Side-chain substitutions in a minibinder against a PemK/MazF family toxin

The target, a type II toxin-antitoxin system PemK/MazF family toxin from Betaproteobacteria: MSRTWPTPAVGDIVWCRFPELPDLQPGPKPRPALVIGVETRSDGVNVPVAYGTSQRVDQLLAGEFSITRNFHAQAFLLAGLAEDTKFNLGEVVELPWQDRYFGVPPRPKHGQTPKLGTLHASVYQAAAAAHD

The starting binder, 77 residues long: MEELERIFRRFLRSLKDEISEEDYREAERELEEALAVKDEKERLEALLDWLVEFNEKHPGTEEKIPPVFMAYLQYMQ

The predicted pose of the binder on its target:
């Protein structure tokens, strides 16, 4: 029996070994990633995910929006973030929903799954503007 | 756009038993007003505003909203 996780929901924040593009191997440091979709295939589930980083969260480039403790308190809590984080909706990679790319976060709050939390509506307008 | 509008309607219908009938009818009226906006860009803005305001009025529905927003984003590319 392979190591499998419950299929995530679109809009979940998950603990992800996000690749250092253009290389598609698992990245060396897990980070938050936003689940954009869920693709069911005959050989398993793949998820397109958007990159999250705690670096330069106050310097938003095209495609980016942030979730910060001070200005987005409800969103920060619901997303399960430990640090102020920005997401890049222009840097989406489809990854197999497998333990090679996803893992249980250090202090899990959603059982033994990669789930950190969920995107809160208070940041939707910022996310939509970043995507536009 | 037709698929996105169907997604918004289905979302609200799925919550019929989770909010009061009065709140449901008000939310339904507001959604239909947003859907009636003729200009597509303005309609998209109205739909997003509706979704955010719905969450503010009904915070117990927070975990059911993200798929609707992601469908909205996928429509915008």
């Amino acid at each position: 029996m392979s190591r499998t996780w419950p299929t995530p929901a679109v809009g979940d924040i998950v603990w992800c070994r996000f690749p250092e593009l253009p290389d598609l191997q698992p990245g060396p440091k897990p980070r938050p990633a936003l689940v954009i979709g869920v693709e069911t295939r005959s050989d398993g589930v793949n998820v397109p995910v958007a990159y999250g980083t705690s670096q330069r969260v106050d310097q938003l480039l095209a495609g980016e929006f942030s979730i910060t403790r001070n200005f987005h308190a409800q969103a920060f809590l619901l997303a399960g973030l430990a640090e102020d984080t920005k997401f890049n909706l222009g840097e989406v990679v489809e990854l197999p929903w497998q333990d090679r790319y996803f893992g249980v976060p250090p202090r899990p709050k959603h059982g033994q799954t990669p789930k950190l939390g969920t995107l809160h509506a208070s940041v939707y307008q910022a996310a939509a503007a970043a995507h536009d | 756009m037709e698929e996105l509008e169907r997604i918004f309607r289905r979302f609200l219908r799925s919550l019929k038993d989770e909010i009061s009938e009065e709140d449901y009818r008000e939310a339904e009226r507001e959604l239909e007003e947003a859907l009636a906006v003729k200009d597509e860009k303005e309609r998209l803005e109205a739909l997003l505003d509706w979704l955010v305001e719905f969450n503010e009025k009904h915070p117990g529905t927070e975990e059911k909203i993200p798929p609707v927003f992601m469908a909205y984003l996928q429509y915008m590319q």

The site includes a helical stretch of the target carrying Y124, Q125, A127, A128 and H131, and a largely nonpolar patch of strands and loops around V10, G11, L34, I36, T118 and L119. The binder meets it with helices 3 and 4. All structures and binding outcomes here are computed predictions, not measurements. Each candidate carries substitutions in the binder and is compared with the reference, the best design so far.

Problem. Does P to H at position 66 hurt predicted binding?

Solution. Yes, predicted binding suffers, and the reference stays. The binder's P66, in helix 4, rests against target G11 and T118, whereas the histidine candidate cannot be placed with confidence. A compact, rigid proline probably suits this close approach better than a larger, polar ring.

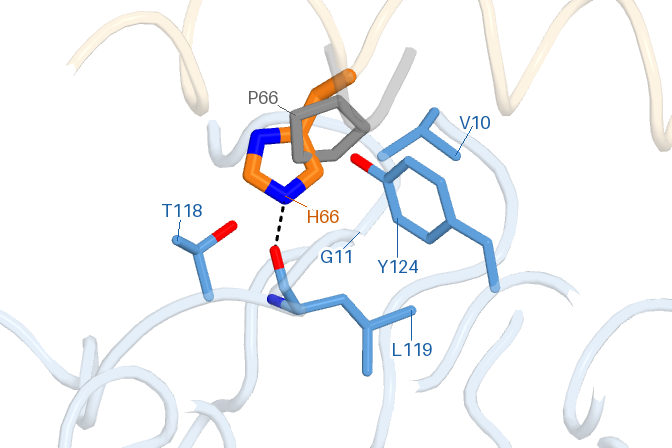
P to H at position 66 near target G11 and T118, with the old side chain gray, the new one orange and target residues blue. Dashes in these pictures mark polar contacts in a single prediction; the discussion ignores those that don't recur across predictions.

Problem. A colleague expects M to I at position 70 to bind more poorly than the reference. Do the predictions agree?

Solution. No, it is predicted to bind more strongly and becomes the reference. In helix 4, methionine touches target V10, G11 and L34; isoleucine keeps V10 and trades the others for I36. A branched, less flexible hydrophobe may settle more readily among these aliphatic side chains.

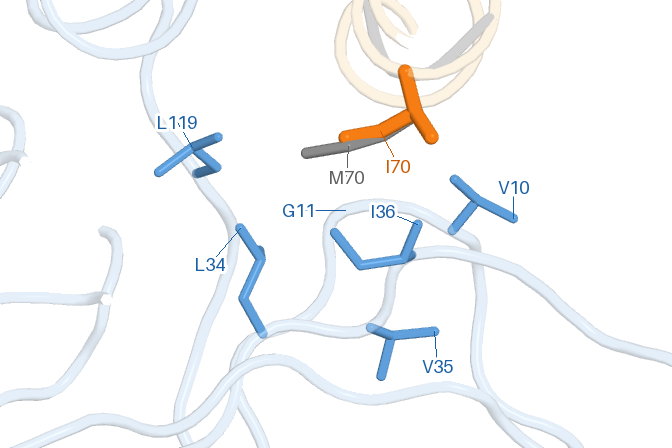
M to I at position 70, with target V10, G11, L34 and I36.

Problem. L to M at position 48, P to M at 66 and I to F at 70 together: good or bad for predicted binding?

Solution. Bad; predicted binding drops sharply, and none is kept. In the reference, the binder's L48 in helix 3 lies against target Q125, P66 against G11, and I70 against V10 and I36. The candidate has no reliable pose. Replacing the proline is a suspect, given the histidine result, but the three effects cannot be separated.

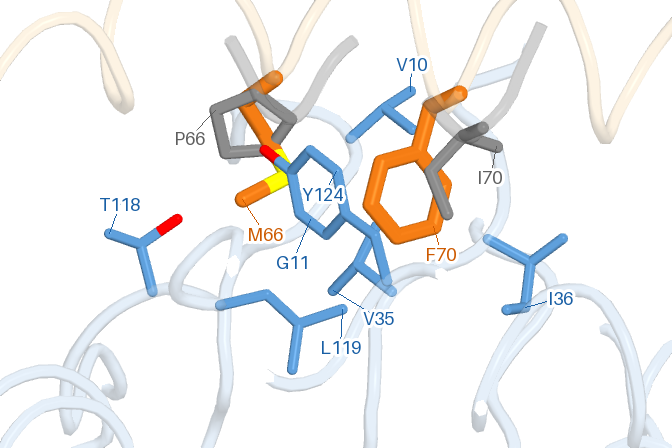
P to M at position 66 and I to F at 70, with target V10, G11, I36 and T118.

Problem. Do L to Y at position 51, F to Y at 69 and Q to E at 74 bring about stronger predicted binding?

Solution. No, predicted binding weakens greatly, and the reference stands. The binder's L51, in helix 3, contacts target Y124. In helix 4, F69 nestles among target L119, Y124 and A127, and Q74 hydrogen-bonds to the backbone of target I36. No trustworthy arrangement emerges for the candidate. Burying new hydroxyls could be costly, as could losing the amide's hydrogen-bond donor, but no single substitution can be blamed.

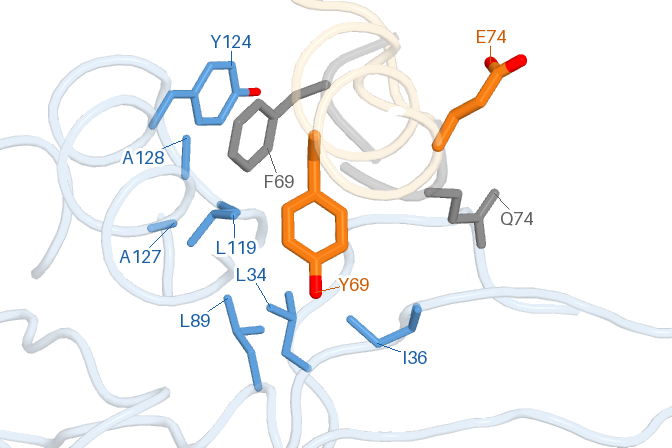
F to Y at position 69 and Q to E at 74, laid onto the reference pose, with target I36, L119, Y124 and A127.

Problem. Is F to L at position 69 deleterious to predicted binding?

Solution. Yes, severely so in the prediction, and F69 stays. Phenylalanine spans target L119, Y124 and A127, while with leucine the binder's placement is uncertain. Leucine is also hydrophobic, so the ring's size and flat shape seem to matter.

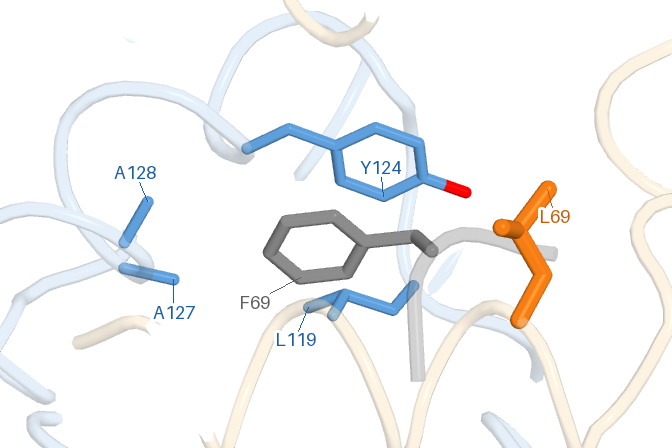
F to L at position 69, laid onto the reference pose, with target L119, Y124 and A127.

Problem. Before ordering L to V at position 73, consider: does it hurt predicted binding?

Solution. Yes, predicted binding suffers badly, and the candidate is dropped. The binder's L73 reaches from helix 4 to target A128 and H131; valine yields no dependable complex. Being shorter, it may fail to cover the small alanine, and it is also less comfortable in a helix.

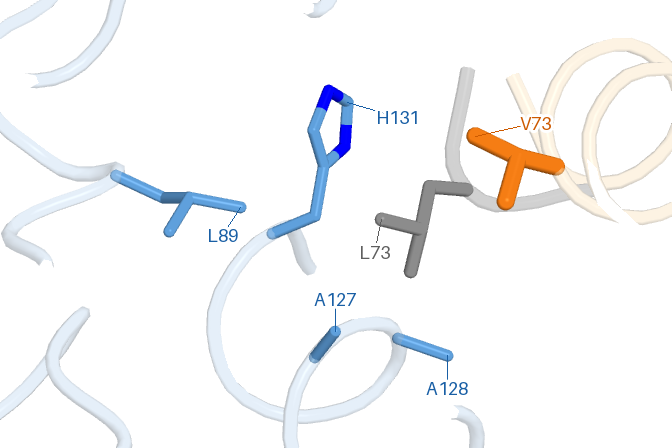
L to V at position 73, with target A128 and H131.

Problem. Is it true that L to H at position 73 is expected to bind more poorly than the reference?

Solution. Yes, far more poorly by prediction, so L73 remains. Again no clear pose replaces leucine's contacts with target A128 and H131. Histidine has the length that valine lacks but is flat and polar, suggesting that this spot needs both reach and aliphatic character.

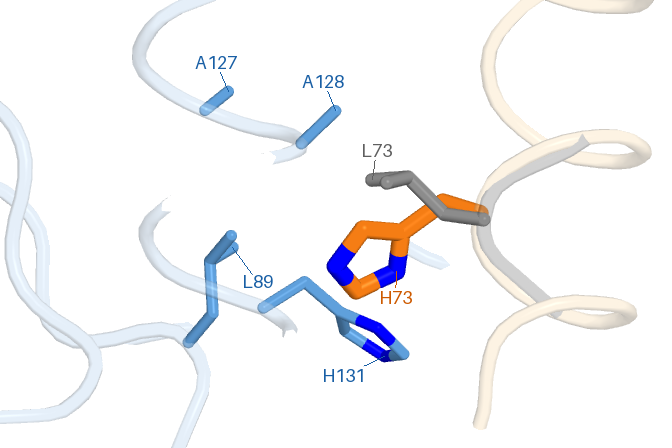
L to H at position 73, laid onto the reference pose, with target A128 and H131.

Problem. L to G at position 48: good or bad for predicted binding?

Solution. Bad; predicted affinity falls steeply, and the reference is unchanged. Leucine leans on target Q125, and without it the model cannot settle on a docking. Glycine removes the side chain and tends to loosen helices, so the cost may lie in the interface, the binder's fold or both.

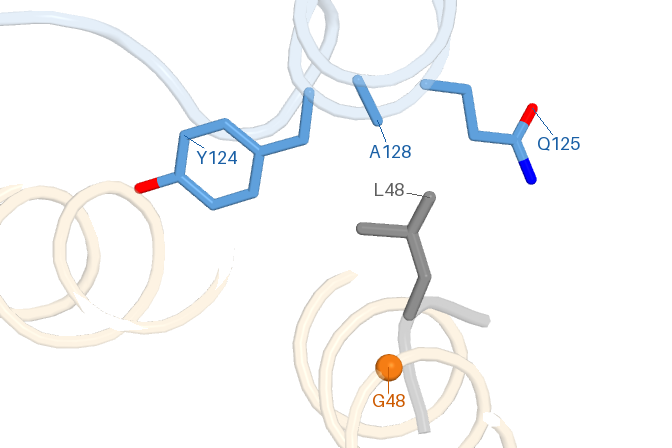
L to G at position 48, with target Y124, Q125 and A128.

Problem. Does Q to M at position 77 give stronger predicted binding than the reference?

Solution. No, predicted binding weakens, and Q77 is retained. This glutamine, in the binder's terminal loop, sits against target H131. Methionine only grazes that histidine, and the binder's L73 loses its contact with it too. A polar amide may be the better neighbor for histidine at an exposed chain end.

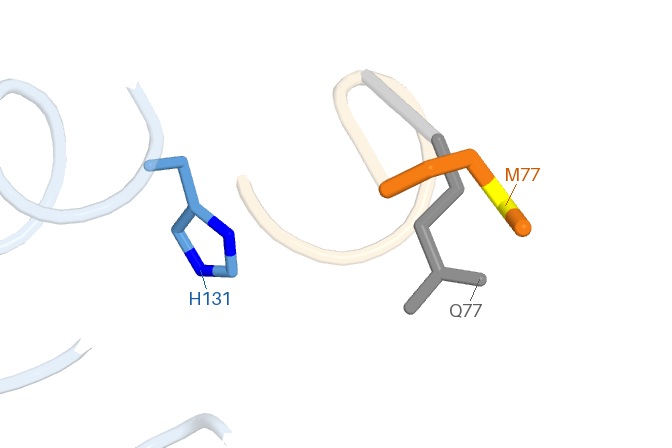
Q to M at position 77, with target H131.

Problem. Is V to I at position 52 deleterious to predicted binding?

Solution. No, it is predicted to be about neutral, and the reference keeps valine. From helix 3, both side chains contact target Y124 and Q125. The extra carbon apparently fits but finds no new partner.

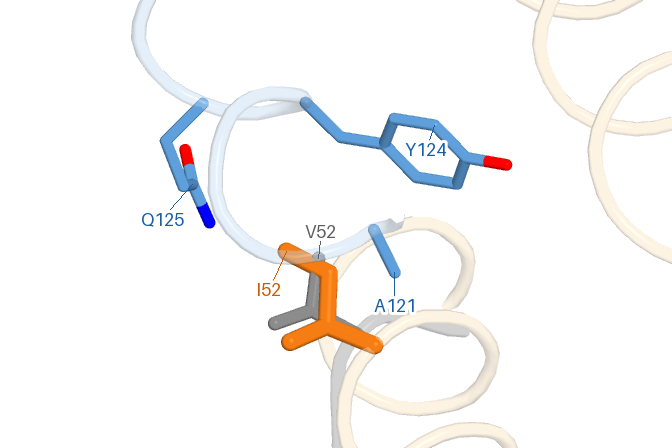
V to I at position 52, with target Y124 and Q125.

Problem. Would E to L at position 62 hurt predicted binding?

Solution. Yes, predicted binding suffers heavily, and the substitution is discarded. The binder's E62, early in helix 4, lies against target L78 and H120. Although target L78 offers a hydrophobic partner, the leucine candidate finds no convincing pose. Bulk without polarity may suit this edge poorly.

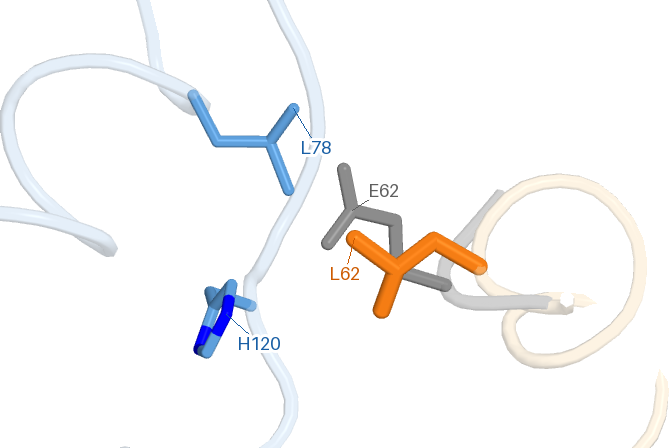
E to L at position 62, with target L78 and H120.

Problem. A colleague thinks F to G at position 69 will bind more poorly in the prediction. Is that so?

Solution. Yes, predicted binding is much poorer, and F69 stays. Glycine has no side chain to offer target L119, Y124 and A127, and the complex is left undefined. Together with the leucine result, this suggests that the ring is an anchor.

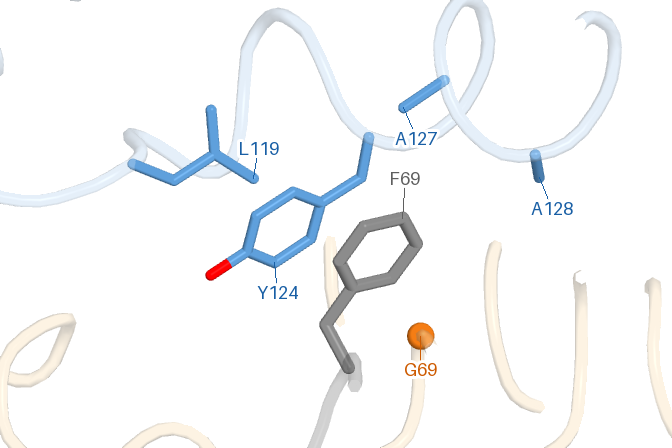
F to G at position 69, laid onto the reference pose, with target L119, Y124 and A127.

Problem. E to S at position 62: good or bad for predicted binding?

Solution. Good; predicted affinity rises, and this is the new reference. Where glutamate presses on target L78 and H120, serine only brushes them, along with T118 and L119. Lighter contact does not itself explain the gain. Since leucine does badly here, a small polar residue may avoid the cost of accommodating either charge or bulk.

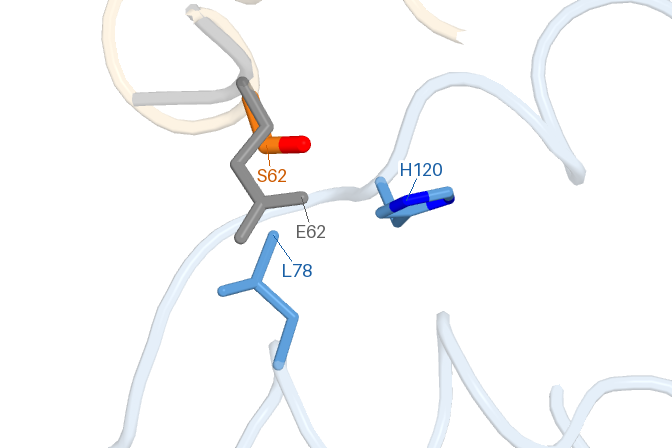
E to S at position 62, with target L78 and H120.

Problem. Do P to V at position 67, I to F at 70 and M to L at 76 bring about stronger predicted binding?

Solution. Yes, stronger binding is predicted, and all three helix 4 substitutions enter the reference. The binder's F70 keeps isoleucine's contacts with target V10 and I36 and adds G11, L34 and L119. Position 67 goes from skimming target V10 to having no consistent partner, and position 76 gives up target D132 for a faint touch on H131. The binder's P66 also loses target G11, and Q74 loses its hydrogen bond to target I36.

Fuller coverage of the nonpolar patch by the ring is a plausible cause, though it is not isolated. F70 also appears in the much weaker candidate with M48 and M66, so the accompanying substitutions matter.

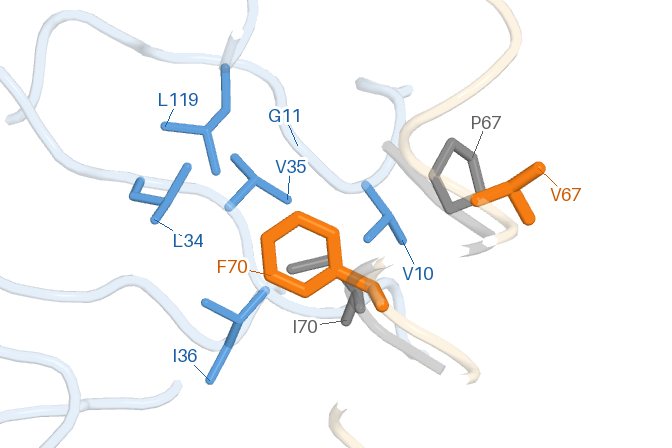
I to F at position 70 and P to V at 67, with target V10, G11, L34, I36 and L119.

Problem. Are S to T at position 62, E to L at 63 and L to Q at 76, taken together, deleterious to predicted binding?

Solution. No, they are predicted to be advantageous, and all are carried forward. The binder's T62, like serine, stays only lightly in touch with target L78 and H120. In the same helix, E63 hardly reaches target K115 and T118, whereas L63 sits firmly on T118. Q76 replaces leucine's marginal contact with target H131 by a hydrogen bond to the backbone of A128 and packing against D132. Elsewhere, the binder's I65 gains target A121, while N55 loses a hydrogen bond to target H120.

Leucine may suit threonine's methyl group, and an amide suits an available backbone carbonyl, but the credit belongs to the set.

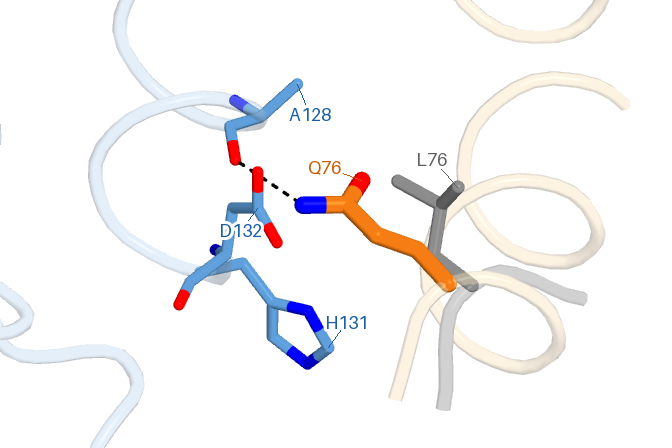
L to Q at position 76, with target A128, H131 and D132.

Problem. Does D to K at position 49 hurt predicted binding?

Solution. No, it is essentially neutral in the prediction, and the reference keeps D49. Aspartate, in helix 3, hydrogen-bonds to target Q125. Lysine makes only glancing contact there, and the binder's V52 loses Q125 as well. That these losses cost so little suggests the hydrogen bond is dispensable, perhaps because water competes for it.

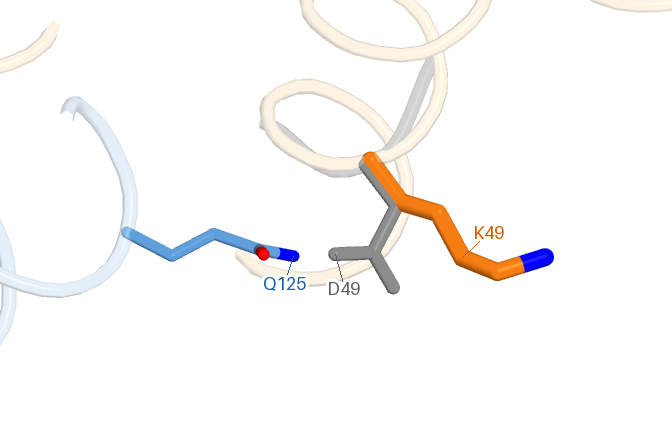
D to K at position 49, with target Q125.

The best design overall is the candidate that introduces T62, L63 and Q76, and it also carries V67 and F70. It is predicted to bind far better than the start, with a confidently modelled interface in which V67 now contacts target V10.

Its sequence: MEELERIFRRFLRSLKDEISEEDYREAERELEEALAVKDEKERLEALLDWLVEFNEKHPGTTLKIPVVFFAYLQYQQ

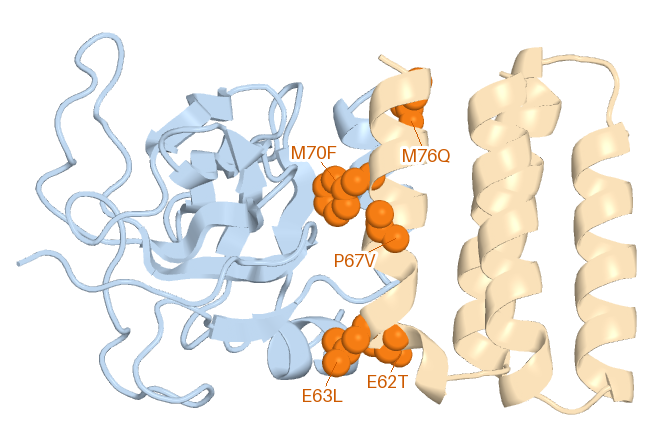
The whole final complex, with the target pale blue, the binder pale orange and side chains that differ from the start as orange spheres.

Against this target, the predictions favor a hydrophobic core on binder helix 4: phenylalanine at 69 against target Y124 and A127, leucine at 73 against target A128 and H131, and a hydrophobe at 70 over target V10 and I36. Isoleucine helps at 70 on its own, while the best design uses phenylalanine. Helix 3 supports this core with L48, L51 and valine or isoleucine at 52 along target Y124 and Q125; position 49 tolerates either charge.

At the edges, the predictions favor a small polar residue at binder position 62 and glutamine at 77 beside target H131. Leucine at 63 on target T118 and glutamine at 76 by the backbone of target A128 are supported only as part of a set. They disfavor shrinking F69, shortening L73 or making it polar, glycine at 48, leucine at 62, methionine at 77 and histidine in place of P66.